# Mutating a minibinder against a peptidoglycan binding-like domain

The target was a peptidoglycan binding-like domain-containing protein from a Verrucomicrobiota bacterium.

Target sequence: MDAFHRHRHEWHDRDWWHNHCDTIVFVTTGYYFLDGSYWYPAFGYDPLNSYYDYDGPIYTYGNLLPDEVIANVQVALQNAGYYFGQITGSLSFDTRAALANFQRDYGLEITGAIDEATVGTLGLSQSDSEFQTDSQF

Starting minibinder: MSRVEATFAVYEALFRERRESPSPEIALLSAERDYREGVAYARRAGSPRAEELLRRLERLYEEVRRRAQ

Backbone model:
């Protein structure tokens, strides 16, 4: 199962998360854990926090936190003409709609998620080589 | 596939996942937010297709609500 489908609906108490994850951060309204290059919701880590902005993975690049990635993606989608809301760092309905439409237009899997392919196509990771190749390398 | 169709396909898949959530009350909070914003999105699109897709999402939303009862 790819990164997009990993950890869906995974619930554990706080001790479990501490014993199995090295990196857990609080962002906006929830705790997220790092597995590989993706942030995932750490459901159950804080029993008083029952609300999460996004219940799927967020590809990180440059060691960015979930909200920092989302904000950069929102800016990139806005510059590309897909997103017209505020730069919030939250994965809102309009942000996911913009992702889906960008993914559709660029032949990516239409997930509405911030995956590696989408970040690369937006030109946010590893310099814009795929986007900016004008015969030089 | 249209922009509206791509958007609703994403949310339909998400709501199907929410129906199976081990935390139905949390899934409901997320679904309520997304459904309300989906209503606004469909109104901005203003097409019969958007209204049809919203009705499909509404049926999935009702299933998420039932799980949380």
């Amino acid at each position: 199962m790819d990164a997009f489908h990993r950890h869906r609906h995974e619930w554990h108490d706080r001790d479990w998360w501490h014993n199995h994850c090295d990196t857990i951060v609080f962002v906006t309204t929830g705790y997220y854990f790092l597995d590989g290059s993706y942030w995932y919701p750490a459901f159950g880590y804080d029993p008083l926090n029952s609300y999460y902005d996004y219940d799927g993975p967020i590809y990180t690049y440059g060691n960015l936190l979930p909200d920092e990635v989302i904000a950069n993606v929102q800016v990139a989608l806005q510059n590309a003409g897909y997103y017209f809301g505020q730069i919030t760092g939250s994965l809102s309905f309009d942000t996911r709609a913009a992702l889906a439409n960008f993914q559709r237009d660029y032949g990516l899997e239409i997930t509405g998620a911030i995956d590696e392919a989408t970040v690369g196509t937006l030109g946010l990771s590893q310099s814009d080589s795929e986007f900016q190749t004008d015969s030089q390398f | 596939m249209s922009r509206v169709e791509a958007t609703f396909a994403v949310y339909e898949a998400l709501f199907r996942e929410r129906r199976e959530s081990p935390s139905p009350e949390i899934a409901l909070l997320s679904a309520e937010r997304d459904y309300r914003e989906g209503v606004a999105y469909a109104r901005r699109a203003g097409s019969p297709r958007a209204e049809e897709l919203l009705r499909r999402l509404e049926r999935l939303y009702e299933e998420v609500r039932r799980r949380a009862q």

All structures and binding changes here were predicted by computer, with nothing measured at the bench.

1. Mutating the binder's threonine 7 to aspartate, in helix 1, was predicted to be strongly deleterious. In the starting design, which served as the template, Thr7 rested against the target's Phe93 and Ala97. With aspartate, the binder could not be placed reliably, possibly because a charged group is costly to bury against these nonpolar residues.

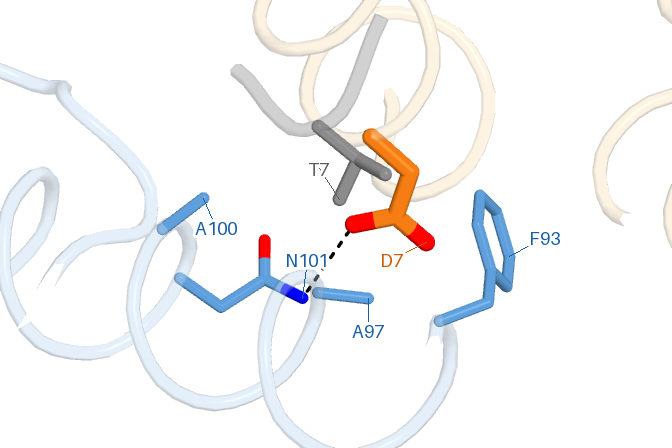
Threonine 7 to aspartate, with the old side chain in gray, the new one in orange, and target residues Phe93, Ala97, Ala100 and Asn101 in blue. Each close-up shows one of several predicted models, with close polar atoms joined by dashes; the description keeps to bonds found in a majority of the models.

2. The next candidate changed threonine 7 to histidine and was also predicted to be strongly deleterious. The fit against the target's Phe93 and Ala97 again gave way to an uncertain binding mode. Histidine is mostly uncharged but much bulkier than threonine, so size may matter here as well as charge.

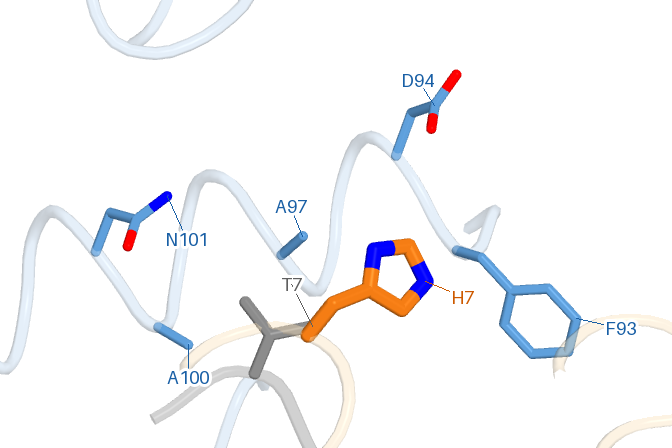
Threonine 7 to histidine, with the target's Phe93, Asp94, Ala97, Ala100 and Asn101.

3. In helix 2, glutamate 37 to arginine was predicted to be neutral, and the template stayed the same. Both side chains lay against the target's Phe93, but arginine replaced a hydrogen bond to that residue's backbone with a salt bridge to target Asp53. Among other shifts, the binder's Arg33 lost its hydrogen bond to the Asp53 backbone. The gains and losses may simply have cancelled.

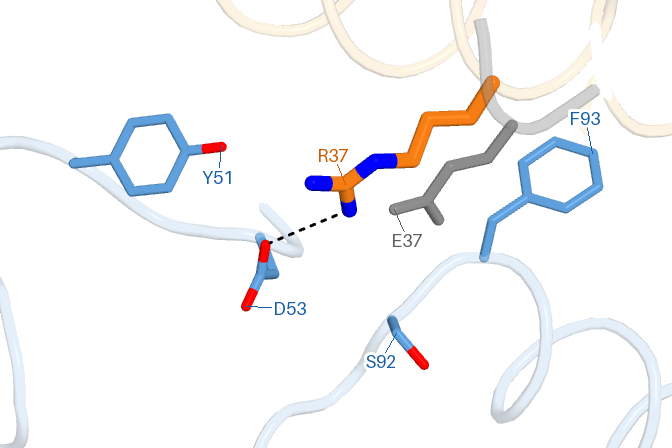
Glutamate 37 to arginine, near the target's Tyr51, Asp53, Ser92 and Phe93.

4. Leucine 29 to alanine, also in helix 2, was predicted to be beneficial, and this candidate became the template. Leucine had leaned on the target's Tyr51, which alanine hardly reached, while the binder's Ile26 gained contact with target Tyr52. Removing bulk may have let this part of the helix settle more comfortably.

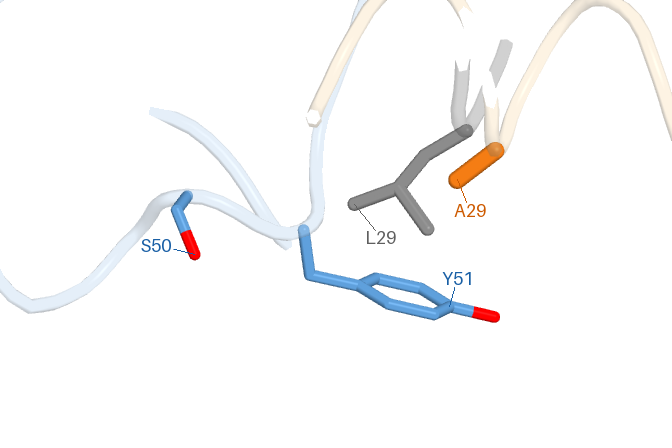
Leucine 29 to alanine, beside the target's Ser50 and Tyr51.

5. A strongly deleterious effect was predicted for serine 23 to phenylalanine, in the loop between helices 1 and 2. Serine had only grazed the target's Trp11, and the new ring packed against it. However, the binder's Glu17 lost a hydrogen bond to target His9, and its Leu14 and Ile26 parted from target Arg96 and Tyr52, respectively. Making room for the ring appeared to cost more than it returned.

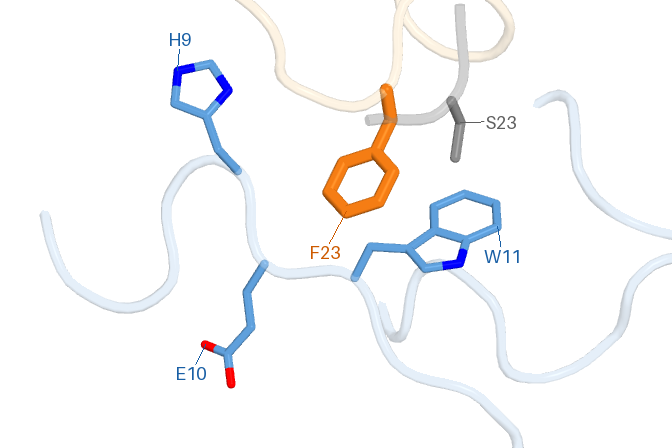
Serine 23 to phenylalanine, with the target's His9, Glu10 and Trp11.

6. Changing isoleucine 26 to histidine, early in helix 2, was predicted to be deleterious. Isoleucine had touched the target's Ser50 and Tyr52, whereas histidine met Trp11, Ser50 and Tyr51. The binder's Arg33 gained packing against target Asp53, but its Leu14 lost target Arg96. A polar ring may suit this largely aromatic patch less well than an aliphatic side chain.

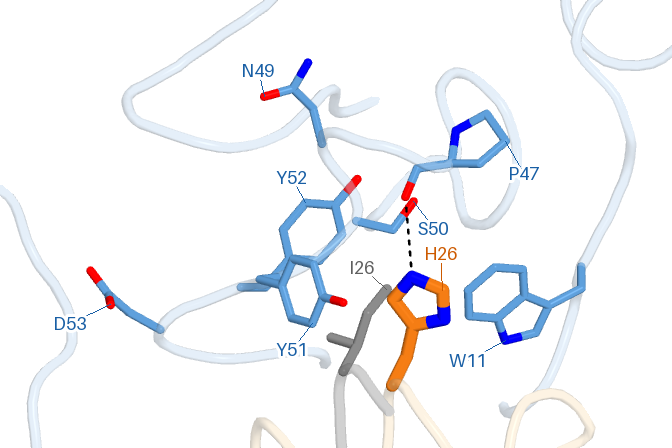
Isoleucine 26 to histidine, among target residues including Trp11, Ser50, Tyr51 and Tyr52.

7. Tyrosine 11 to phenylalanine, in helix 1, was predicted to be beneficial and was carried into the template. Either ring sat against the target's Phe93 and Arg96, so the contacts did not explain the gain. One possibility is that tyrosine's hydroxyl got too little in return for being shielded from water.

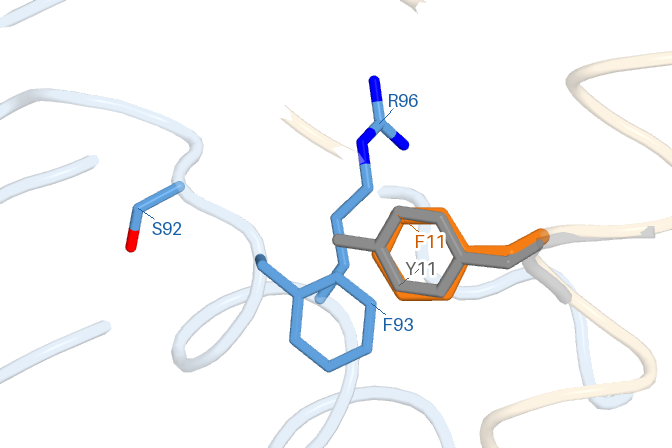
Tyrosine 11 to phenylalanine, next to the target's Ser92, Phe93 and Arg96.

8. For glutamate 58 to arginine, in helix 3, the prediction was neutral. Neither side chain made lasting contact with the target, which probably explains why reversing the charge mattered so little. The template kept its glutamate.

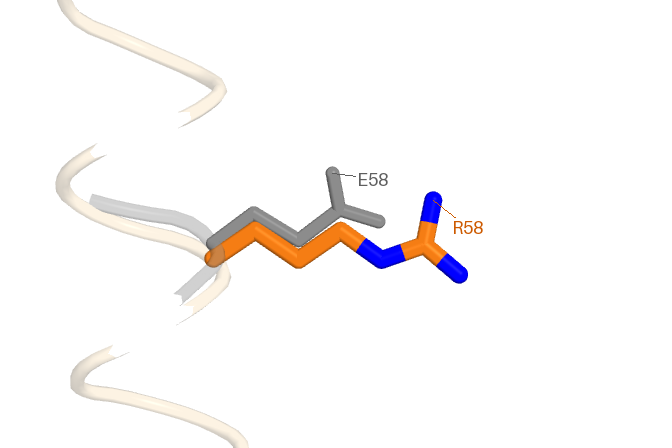
Glutamate 58 to arginine, with no target residue near enough to be shown.

9. This candidate combined arginine 3 to methionine and phenylalanine 11 to tryptophan in helix 1 with isoleucine 26 to lysine in helix 2, and it was predicted to be strongly deleterious. Arg3 had packed against the target's Tyr82 and Asn101 and formed a salt bridge with Asp105, while methionine only brushed Asn101 and Arg104. The new tryptophan kept target Phe93 but lost Arg96, and position 26 moved from target Ser50 to Tyr51. The whole binder shifted, making some new contacts but separating its Arg18 from target Asp55 and its Tyr41 from target Phe93. No single mutation could be assigned the blame.

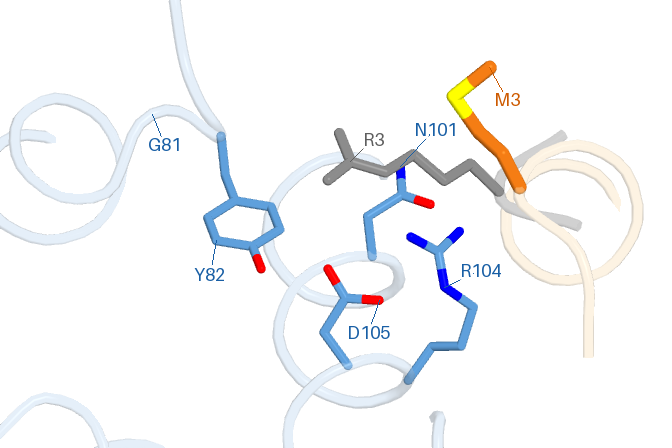
Arginine 3 to methionine, with the target's Gly81, Tyr82, Asn101, Arg104 and Asp105.

10. Together, glutamate 17 to aspartate and glutamate 20 to arginine in helix 1, plus arginine 33 to tyrosine in helix 2, were predicted to be beneficial. Asp17 kept the salt bridge to the target's Arg8, and positions 17 and 20 both traded hydrogen bonds with target His9 for backbone hydrogen bonds to Arg8. Arg33 had paired with target Asp53, but tyrosine instead lay against target Phe93 and hydrogen bonded to its backbone. In the binder's loop, Ser21 picked up His9 and Pro22 met Arg8. Elsewhere, the binder's Leu14 moved from target Arg96 to Tyr54, and its Ile26 left target Ser50. The gain could have come from the rearranged loop contacts, the extra ring around Phe93, or both. All three mutations entered the template.

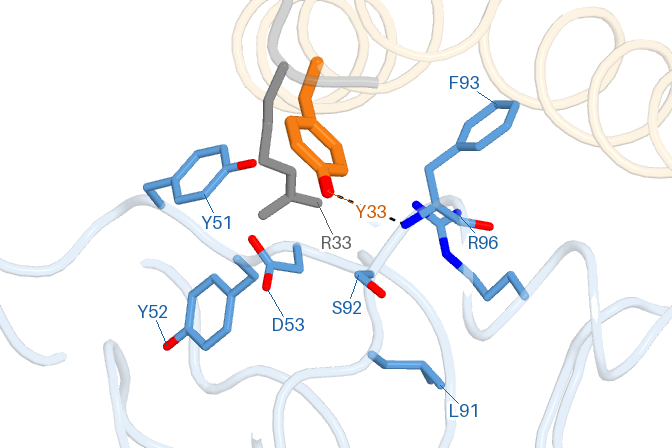
Arginine 33 to tyrosine, among target residues including Tyr51, Asp53, Phe93 and Arg96.

11. Threonine 7 to isoleucine, phenylalanine 11 to tryptophan and arginine 18 to glutamate, all in helix 1, were predicted to be strongly deleterious as a set. No dependable arrangement of the complex emerged. In the template, Thr7 and Phe11 both touched the target's Phe93, and Arg18 formed a salt bridge with target Asp55, despite lying near the like-charged Arg96. The larger side chains may have crowded Phe93, and glutamate may have repelled Asp55, but these effects could not be separated.

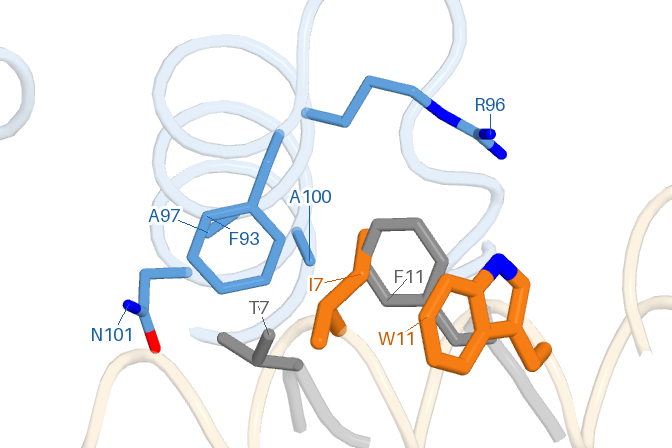
Threonine 7 to isoleucine and phenylalanine 11 to tryptophan, with the target's Phe93, Arg96, Ala97, Ala100 and Asn101.

12. In helix 2, isoleucine 26 to valine, tyrosine 33 to arginine and glycine 38 to isoleucine were jointly predicted to be neutral and were not kept. Valine held on to the target's His9 and Phe43 but lost Trp11. Arginine gave up tyrosine's hold on target Phe93 and only skimmed Tyr51 and Tyr52, while Ile38 packed against Phe93 where glycine had scarcely reached. The binder's Thr7 also lost target Ala97, and its Arg44 lost a salt bridge to target Asp94. The new packing may have offset these losses.

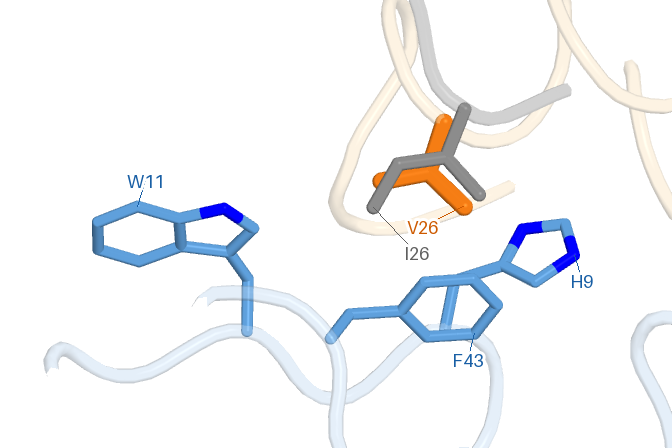
Isoleucine 26 to valine, beside the target's His9, Trp11 and Phe43.

13. Alanine 29 to valine, in helix 2, was likewise predicted to be neutral, so alanine stayed. It had no consistent target contact in this template, and valine made only glancing contact with the target's Tyr51. There seemed to be room for a slightly larger side chain, but little to gain from one.

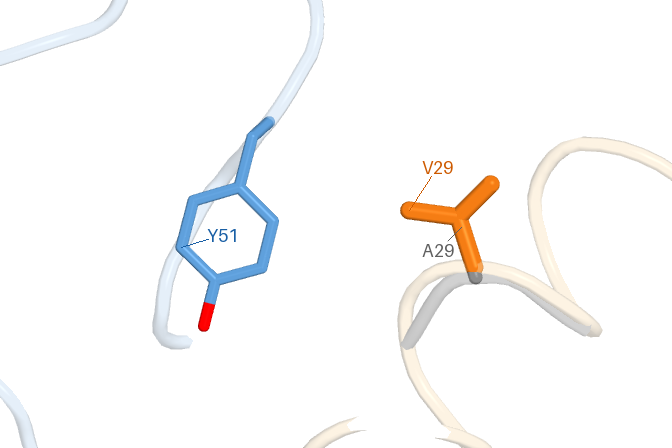
Alanine 29 to valine, near the target's Tyr51.

14. Further along helix 2, tyrosine 41 to methionine was predicted to be strongly deleterious. The tyrosine had rested on the target's Phe93, whereas methionine found no steady partner. Contacts at the binder's N-terminus also rearranged, with Met1 and Ala6 losing their interactions with target Arg104, and Arg3 trading target Asn101 for Asp94. The ring at position 41 may therefore help to set the binder's overall position.

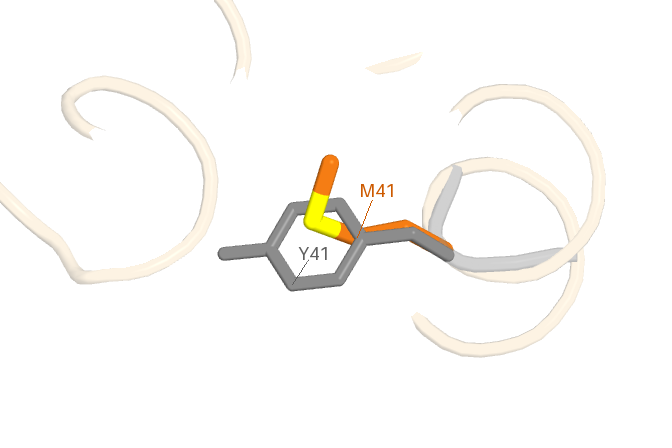
Tyrosine 41 to methionine, with the old binder overlaid on the new pose and no target residue near enough to be shown.

15. The mutation of aspartate 34 to lysine, in helix 2, was predicted to be strongly deleterious. Asp34 had formed a salt bridge with the target's Arg96, and the lysine candidate could not be positioned with confidence. Turning an attractive charge pair into a repulsive one is a likely reason.

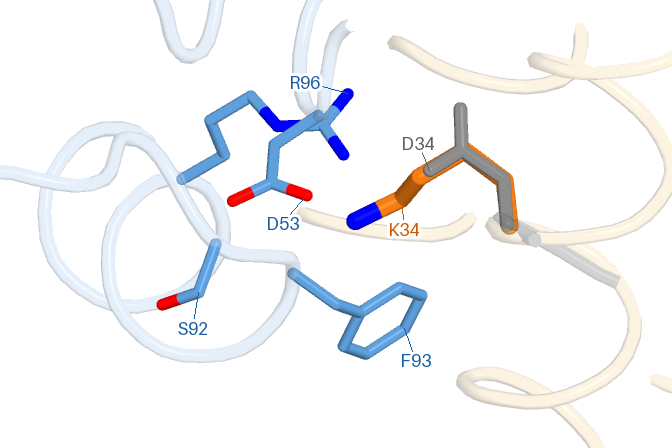
Aspartate 34 to lysine, overlaid on the template's pose, with the target's Asp53, Ser92, Phe93 and Arg96.

16. Returning phenylalanine 11 to tyrosine, in helix 1, was predicted to be deleterious. Tyrosine still lay against the target's Phe93 and added a hydrogen bond to its backbone, but lost contact with Arg96. Meanwhile, the binder's Tyr33 lost its own hydrogen bond and packing with Phe93, and its Asp34 lost the salt bridge to Arg96. The two tyrosines may have competed for one site, although phenylalanine had been favored even before Tyr33 was present.

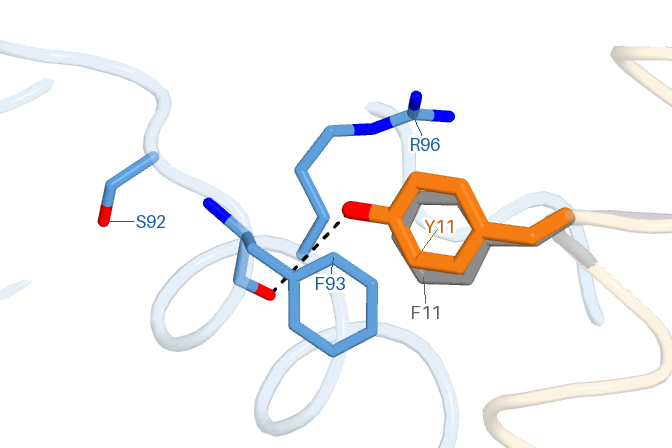
Phenylalanine 11 to tyrosine, next to the target's Ser92, Phe93 and Arg96.

The best design overall was candidate 10, whose predicted binding was far better than that of the starting design. It carried tyrosine 11 to phenylalanine, glutamate 17 to aspartate, glutamate 20 to arginine, leucine 29 to alanine and arginine 33 to tyrosine.

Final minibinder: MSRVEATFAVFEALFRDRRRSPSPEIALASAEYDYREGVAYARRAGSPRAEELLRRLERLYEEVRRRAQ

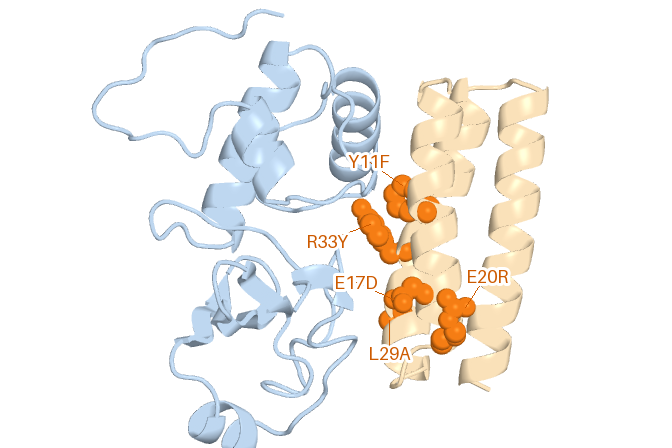
The final complex, with the target in pale blue, the binder in pale orange and the side chains that differ from the start as orange spheres.

Against this target, the predictions favored a binder that surrounded the target's Phe93, using a small, uncharged threonine at position 7, phenylalanine at 11 and tyrosine at 41. The binder's Tyr33 and Glu37 joined this cluster but appeared more replaceable. Nearby, the favored design matched charges, pairing its Asp34 with target Arg96, its Arg18 with target Asp55 and its Asp17 with target Arg8, though only Asp34 was tested alone. Its N-terminus held target Arg104 and its Val10 covered target residues Ile110 to Gly112. Early in helix 2, the predictions leaned toward an aliphatic side chain at 26 and a small one at 29.

They argued against aspartate or histidine at binder position 7, a ring hydroxyl at 11, a bulky ring at 23, histidine at 26, a positive charge at 34 and loss of the ring at 41. Several disfavored candidates gained a contact at the mutated position while losing others elsewhere, so each new contact is best judged by what happens to the rest of the predicted interface.